# Recognizing a charged strand surface: an antibody against L antigen family member 3

Charged side chains are awkward things to bind. Covering one strips away its water, a cost that a partner must repay with an opposite charge or well-placed hydrogen bonds. This site on L antigen family member 3 from Brachionus posed that problem across several strands and the neighboring helix and loops, where acidic and basic groups lay close to an exposed tryptophan. The binder was an antibody Fv. All structures and binding outcomes here were computational estimates, and none was measured.

Target sequence, possibly a single domain of the protein: MNDLLTAQLTIPFSCQKHAKIVYETLRVDQEPRKNLIKREISLNPSSVTVAWWAKESRILRVSVQSIIDHIHSILTTIHQFE

Starting design: VH: EVQLQESGPGLVKPSETLSLTCTVSGDPLSLNFLNWIRQPPGRALEWMGYIDHNGYPVYSLSLRSRITISRDTSKNQYSLRLSSVTAADTAMYYCALKDLSGEPRIYWGQGTTVTVSS VL: DIVLTQSPSSLSASVGDRVTITCRASESVSDSISDYLHWFQQKPGKAPKLLIYLADWLQSGVPSRFSGSGSGTDFTLTISSLQPEDFATYYCQQTYSTPYTFGQGTKLEIK

Structure prediction before any mutation:
């Protein structure tokens, strides 16, 4: 009845600075569709954790893919300037 | 079925170190955060910090200079150490396991009272 | 630190009443998808119990008379028809940023 679809992602980083950059960048926000999907982003000393809960599989897949693409872009930018 | 139990001395002298253990039984899932939360008598809950599933702690800023949270996965035990205690540290202390692997759940221990007194 | 201020601090009500408790944050606790504001119930001598997570999602096993709403800085917990077992202290908590913080609590008493 109340079957939530879930996903989890933990991204380890070599240093706290990189973890914090990714964390802060992922949290920049505008209008959400909060009634169908929720997520929780947590910053730890050398990792970022994302957990999702969704009522529909399509919106879950879109949200997960969006974060993965965004992380890839952020990491590519970090590596260009190091 | 996850269950938590706090243990440790109920009385600690001022300036000494408060040391508590949280024993977890059952099999918590892969994404979890073990929190320490305290509640002074008749007052609000105060989050002290957590340790994540990879063993990395995060602490309250007000306590950061005095607190250590650690994990012993071989014994399913977590520890809280709070140094240089004063009467202000008198409280009920809870461990709480936040499990985010499925629907969010928080498993709480019963709590243990610690009094800081001469 | 993000300060959470609950209103009222205490409340007397009768079985069957509709009860509303508010939680105001000193700064936004929301990102693009989620509101990092949770509601707990605590009875005397017991550990807190999660009722509502991420502002408006009801924890499994919690009666549907409980509901949550709000975003940003202003949040509300509503009990649509108070039952005898609902007399307790209620806390909001934010997990938007560390240190995580709780409101001061709202004590709900039987009239």

Numbering runs sequentially along each chain, and antibody residues are marked heavy or light. Each step was compared with the baseline, the best design up to that point.

## Step 1. Light 54 and 56

With light L54→Y + light D56→I, the design scored far below the baseline. In CDR-L2, the leucine had rested against target K38 and W53 and hydrogen-bonded to K38 through its backbone, while the aspartate had formed a salt bridge with the same lysine. The variant could not be placed reliably. Crowding by tyrosine and loss of the lysine's countercharge were both plausible causes, and the pair was dropped.

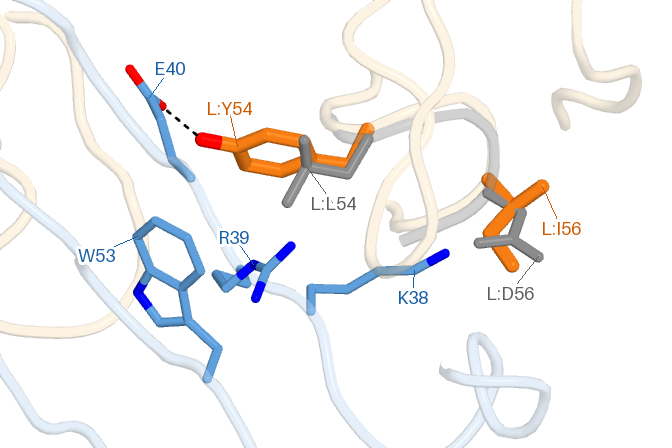
Light L54→Y + light D56→I near target K38, R39, E40 and W53, with old side chains gray, new ones orange and target residues blue. These views use one predicted model apiece and draw its polar contacts as dashes; the discussion ignores those that don't recur across predictions.

## Step 2. Heavy 98 and light 96

Heavy K98→I + light Y96→N made binding much less likely, by the model. The CDR-H3 lysine had paired with target E40. The CDR-L3 tyrosine had leaned on target R27, its backbone hydrogen-bonding to target Y23 and R27. No dependable complex emerged, and neither change was kept. Isoleucine could not balance the charge of E40, a possible cause that was never tested alone.

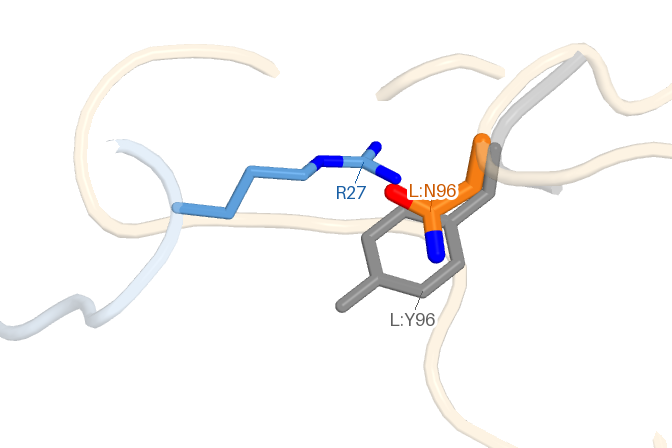
Light Y96→N beside target R27, with the variant laid onto the earlier design's pose.

## Step 3. Heavy 50 and light 32

The modelled interaction got weaker with heavy Y50→N + light S32→R. The shorter asparagine in CDR-H2 lost tyrosine's hydrogen bond to target N44 and found no steady replacement. In CDR-L1, arginine still touched target D29 and reached Q30, but gave up serine's hydrogen bond to target R39. Either loss might have mattered, and the baseline stood.

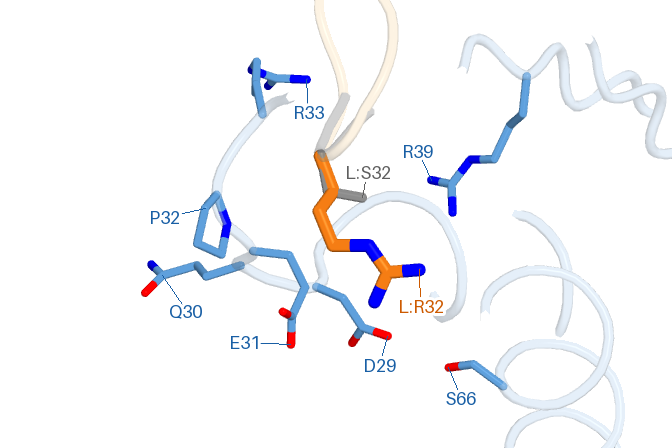
Light S32→R among target D29, Q30, E31 and R39.

## Step 4. Light 32 and 57

Light S32→R + light W57→E sharply reduced predicted binding. The CDR-L2 tryptophan had spread across target L4, L36, I37, K38, W53 and K55, a cover that a small, charged glutamate could hardly supply. The variant's position on the target was uncertain, and it was discarded. Since the arginine had allowed a defined complex in step 3, suspicion fell more on the glutamate.

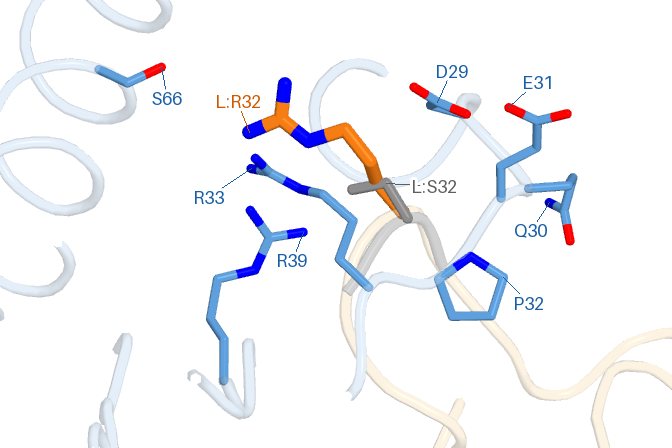
Light S32→R near target D29, Q30, P32 and R39.

## Step 5. Light 53

After light Y53→D, predicted binding was essentially unchanged. This framework tyrosine had only grazed target L4, and aspartate made no lasting contact. Light L54 lost touch with target W53, and light W57 with target L36 and I37, apparently at little cost. The tyrosine stayed.

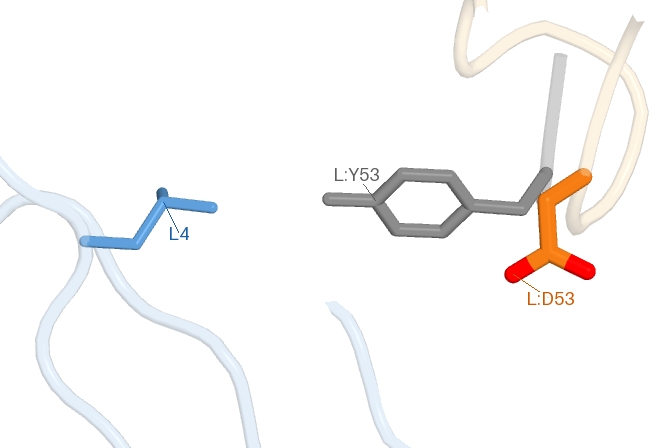
Light Y53→D beside target L4.

## Step 6. Heavy 54 and light 33

The modelled interface improved with heavy N54→Q + light I33→S. In CDR-H2, asparagine had just brushed target T10, whereas the longer glutamine hydrogen-bonded to target S46 and S47. In CDR-L1, isoleucine had lain against target I37, K38 and R39. Serine instead touched target P32 and R39 and hydrogen-bonded to the arginine.

Heavy Y56 also gained contact with target S46, although heavy D52 lost its hydrogen bond to target N44 and light D31 its salt bridge with target R39. Both new side chains seemed suited to their polar surroundings, but their contributions could not be separated. The pair entered the baseline.

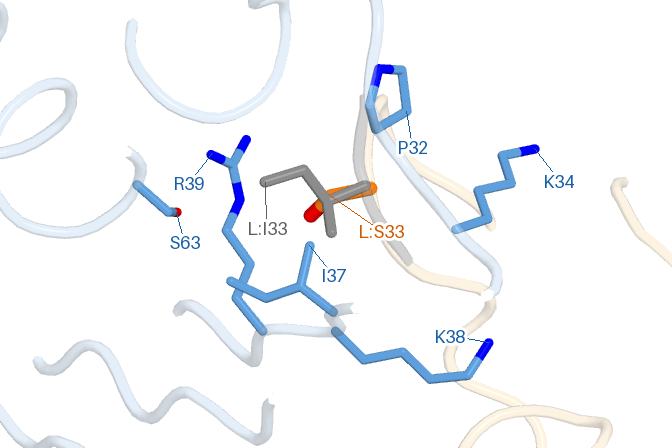
Light I33→S among target P32, I37, K38 and R39.

## Step 7. Heavy 52

Heavy D52→N left the design less likely to bind, by the model. The CDR-H2 aspartate had sat against target N44, which asparagine scarcely reached, and heavy V58 lost contact with target P45. Because the two side chains are nearly the same size, charge or hydrogen-bonding preference may have helped seat the loop, though the contacts did not establish this. Aspartate was retained.

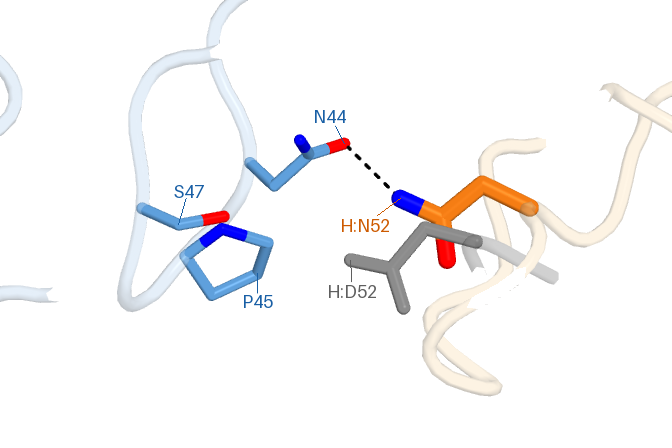
Heavy D52→N near target N44, P45 and S47.

## Step 8. Heavy 103 and light 96

Heavy E103→P + light Y96→W scored above the baseline. The CDR-H3 glutamate had only skimmed target L4, T6 and W53, and proline merely skimmed W53. Tryptophan preserved tyrosine's contact with target R27 and the backbone hydrogen bonds to target Y23 and R27.

The larger differences lay elsewhere. New hydrogen bonds joined heavy Y50 to the backbone of target L43 and light Y53 to target E40, while light S33 switched to the backbone of target R39. Light D31 lost a salt bridge with target R27. Proline may have stiffened its loop, but the contacts did not reveal which change helped. Both were carried forward.

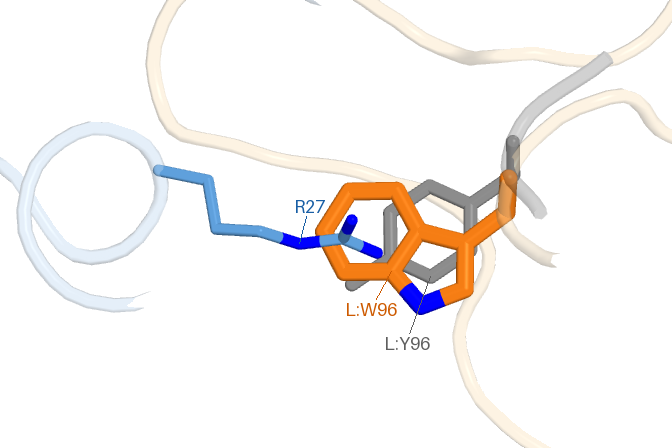
Light Y96→W beside target R27.

## Step 9. Heavy 101 and light 34

Under heavy S101→D + light S34→G, the modelled interface deteriorated severely. Heavy S101 had hydrogen-bonded through its backbone to target Q8, which aspartate hardly contacted. Light S34 had bonded to the backbone of target R39, and glycine, lacking a hydroxyl, made no steady contact. Light S33 lost its bond to that backbone too. New links from light D31 and S32 to target R27 did not compensate, suggesting that the strand hydrogen bonds mattered more. The pair was rejected.

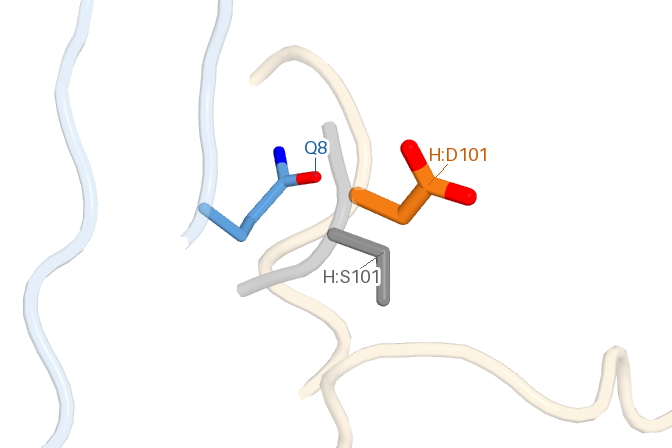
Heavy S101→D beside target Q8.

## Step 10. Heavy 33 and 52

Heavy F33→Y + heavy D52→E scored about level with the baseline. Phenylalanine in CDR-H1 had been at the fringe of target S42, N44 and T49, while tyrosine settled against N44 and hydrogen-bonded to it. Glutamate kept aspartate's charge and its contact with N44, and extended to target P45. Heavy Y50, however, lost its own bond to N44, so one partner may simply have replaced another. Neither change was adopted.

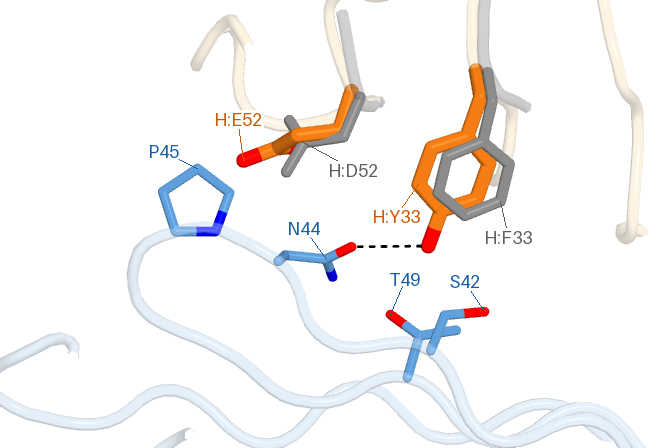
Heavy F33→Y + heavy D52→E near target S42, N44, P45 and T49.

## Step 11. Light 96

Light W96→D strengthened the modelled interaction. Where tryptophan had lain against target R27 and bonded to it through the backbone, aspartate formed a salt bridge, and the backbone hydrogen bond to target Y23 survived. Light D31 regained its salt bridge with R27, and light S32 hydrogen-bonded to that arginine's backbone.

Across the interface, heavy Y50 lost its bonds to target L43 and N44, and heavy D52 its contact with N44. The net gain from this single change suggested that R27 was better served by a countercharge than by an aromatic face. Aspartate joined the baseline.

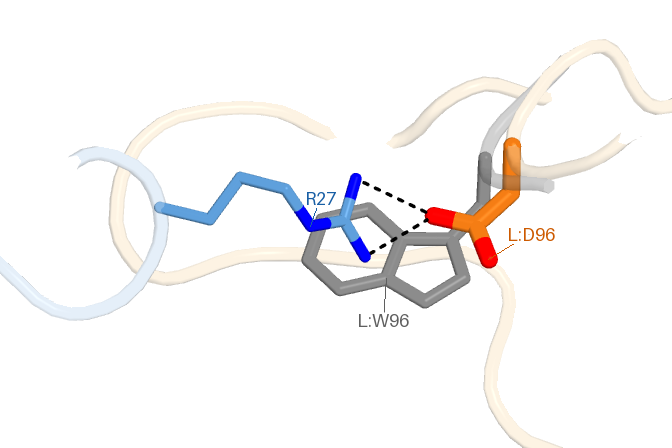
Light W96→D beside target R27.

## Step 12. Light 36

Predicted binding fell steeply with light Y36→L. The CDR-L1 tyrosine had rested on target E40 while hydrogen-bonding to the backbone of target I41. Leucine kept the first contact but had no hydroxyl for the second. Light Y53 also lost its hold on E40, and light D31 its salt bridge with target R27. Extra packing by light S33 and L54 did not offset these losses. Tyrosine's reach and hydroxyl probably anchored the loop to the strand, and it was kept.

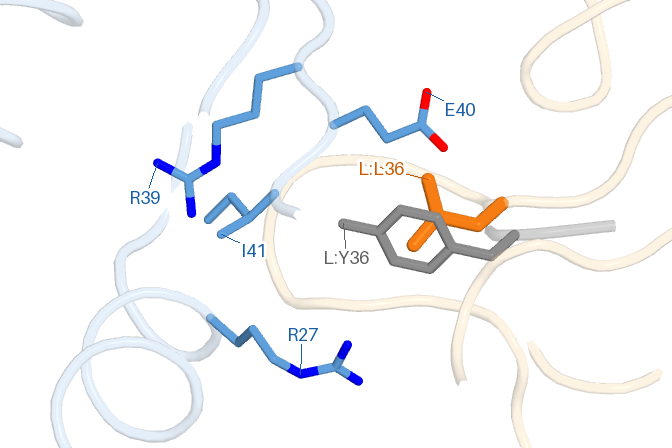
Light Y36→L among target R27, R39, E40 and I41.

## Step 13. Light 33 and 57

The design with light S33→V + light W57→E was far less likely to bind, by the model. Serine had hydrogen-bonded to target R39, and tryptophan had covered target M1, L4, K38 and W53. As in step 4, no trustworthy placement was found. The starting design had accommodated isoleucine at light 33, so the glutamate seemed a likelier cause than the valine, although it was never tried alone. The baseline held.

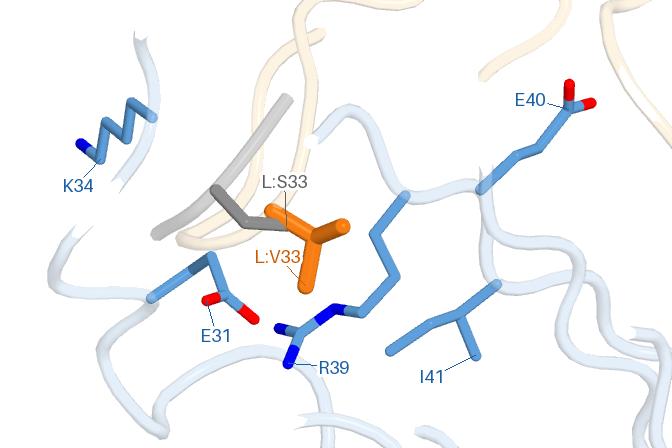
Light S33→V near target K34, R39 and E40, with the variant laid onto the earlier design's pose.

## Step 14. Heavy 56

Heavy Y56→F left the modelled interaction about as strong as before. Phenylalanine lay against target P45 and S46 just as the CDR-H2 tyrosine had, implying that the hydroxyl added little. The change was not carried forward.

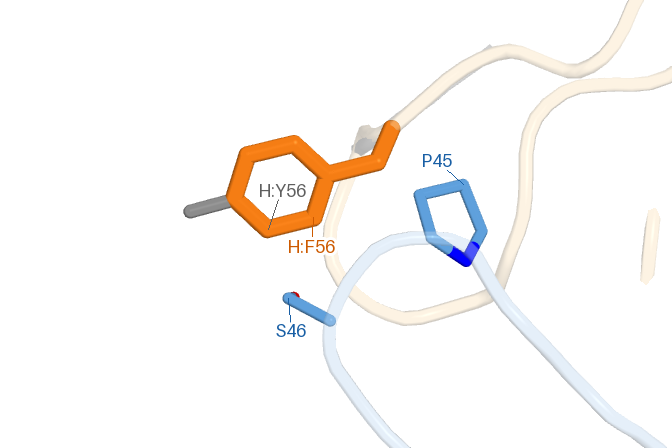
Heavy Y56→F beside target P45 and S46.

## Step 15. Heavy 56

With heavy Y56→N, predicted binding again held steady. Asparagine still touched target P45 and exchanged the ring's contact with target S46 for a hydrogen bond. This loop evidently accepted either an aromatic or a small polar neighbor. Tyrosine remained.

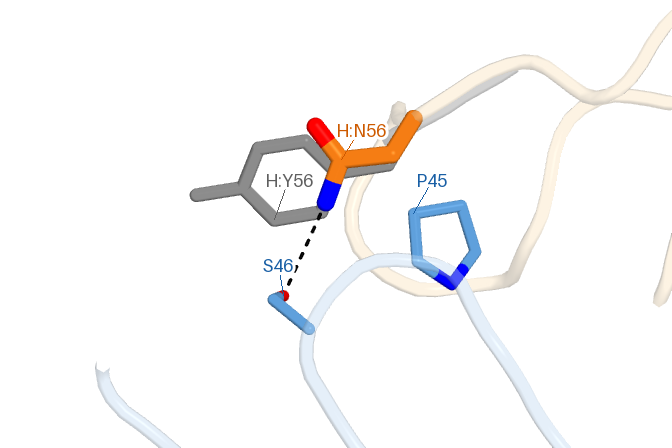
Heavy Y56→N beside target P45 and S46.

## Step 16. Light 32 and 53

Light S32→K + light Y53→L produced a modelled interface on a par with the baseline. Lysine kept the backbone-to-backbone hydrogen bond with target R27 and the contacts with target V28 and Q30, but lost serine's other bonds to target R27, D29 and K34. Leucine abandoned tyrosine's hydrogen bond and contact with target E40, while heavy Y50 regained its bond to target N44. The lost contacts were perhaps dispensable or offset by that gain. The baseline was unchanged.

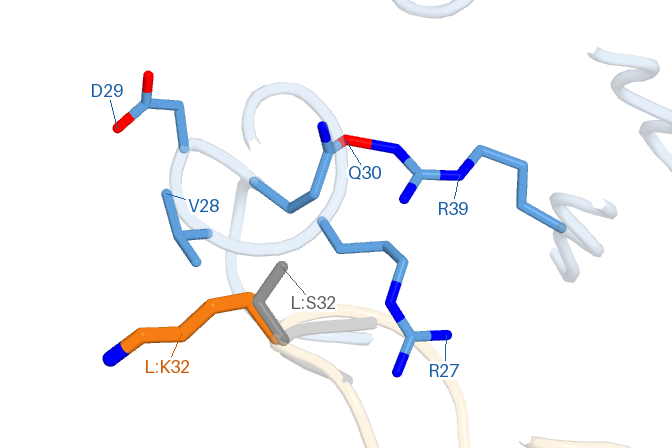
Light S32→K among target R27, V28, D29, Q30 and R39.

## The resulting design

The best design was that of step 11, carrying heavy N54→Q + heavy E103→P + light I33→S + light Y96→D. It scored far above the starting antibody, and its interface was predicted with confidence.

Final design: VH: EVQLQESGPGLVKPSETLSLTCTVSGDPLSLNFLNWIRQPPGRALEWMGYIDHQGYPVYSLSLRSRITISRDTSKNQYSLRLSSVTAADTAMYYCALKDLSGPPRIYWGQGTTVTVSS VL: DIVLTQSPSSLSASVGDRVTITCRASESVSDSSSDYLHWFQQKPGKAPKLLIYLADWLQSGVPSRFSGSGSGTDFTLTISSLQPEDFATYYCQQTDSTPYTFGQGTKLEIK

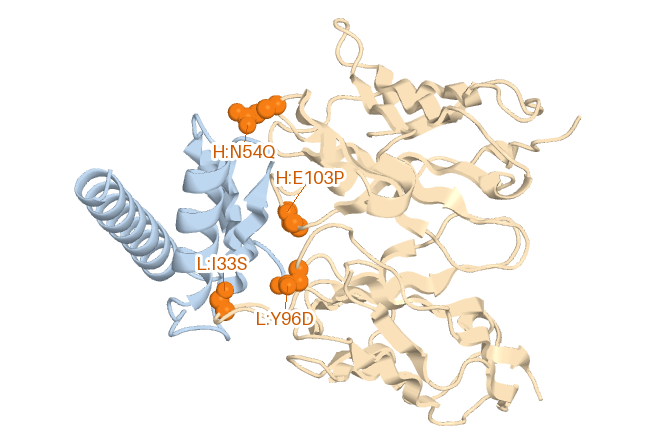
The whole final complex, with the target pale blue, the binder pale orange and side chains that differ from the start as orange spheres.

## What the target asked of a binder

The predictions favored hydrogen bonds to the strand backbone at target R39 and I41, supplied by serine at light 34 and tyrosine at light 36. They also favored matched charges, most clearly aspartate at light 96 facing target R27. Light D56 opposite target K38 and heavy K98 opposite target E40 fitted that pattern, though each was replaced only alongside another change.

Around target W53, the preferred models kept a broad nonpolar cover from light W57, heavy L100 and heavy P104, with heavy S101 bonding to nearby target Q8. Glutamine at heavy 54 and serine at light 33 helped as a pair, as did proline at heavy 103 with the interim tryptophan at light 96. Heavy 56 and light 53 tolerated varied side chains.

The predictions argued against leucine at light 36 and asparagine at heavy 52. On evidence from paired changes only, they also discouraged glutamate at light 57, removing the charges that met target K38 and E40, and replacing the serines at heavy 101 and light 34.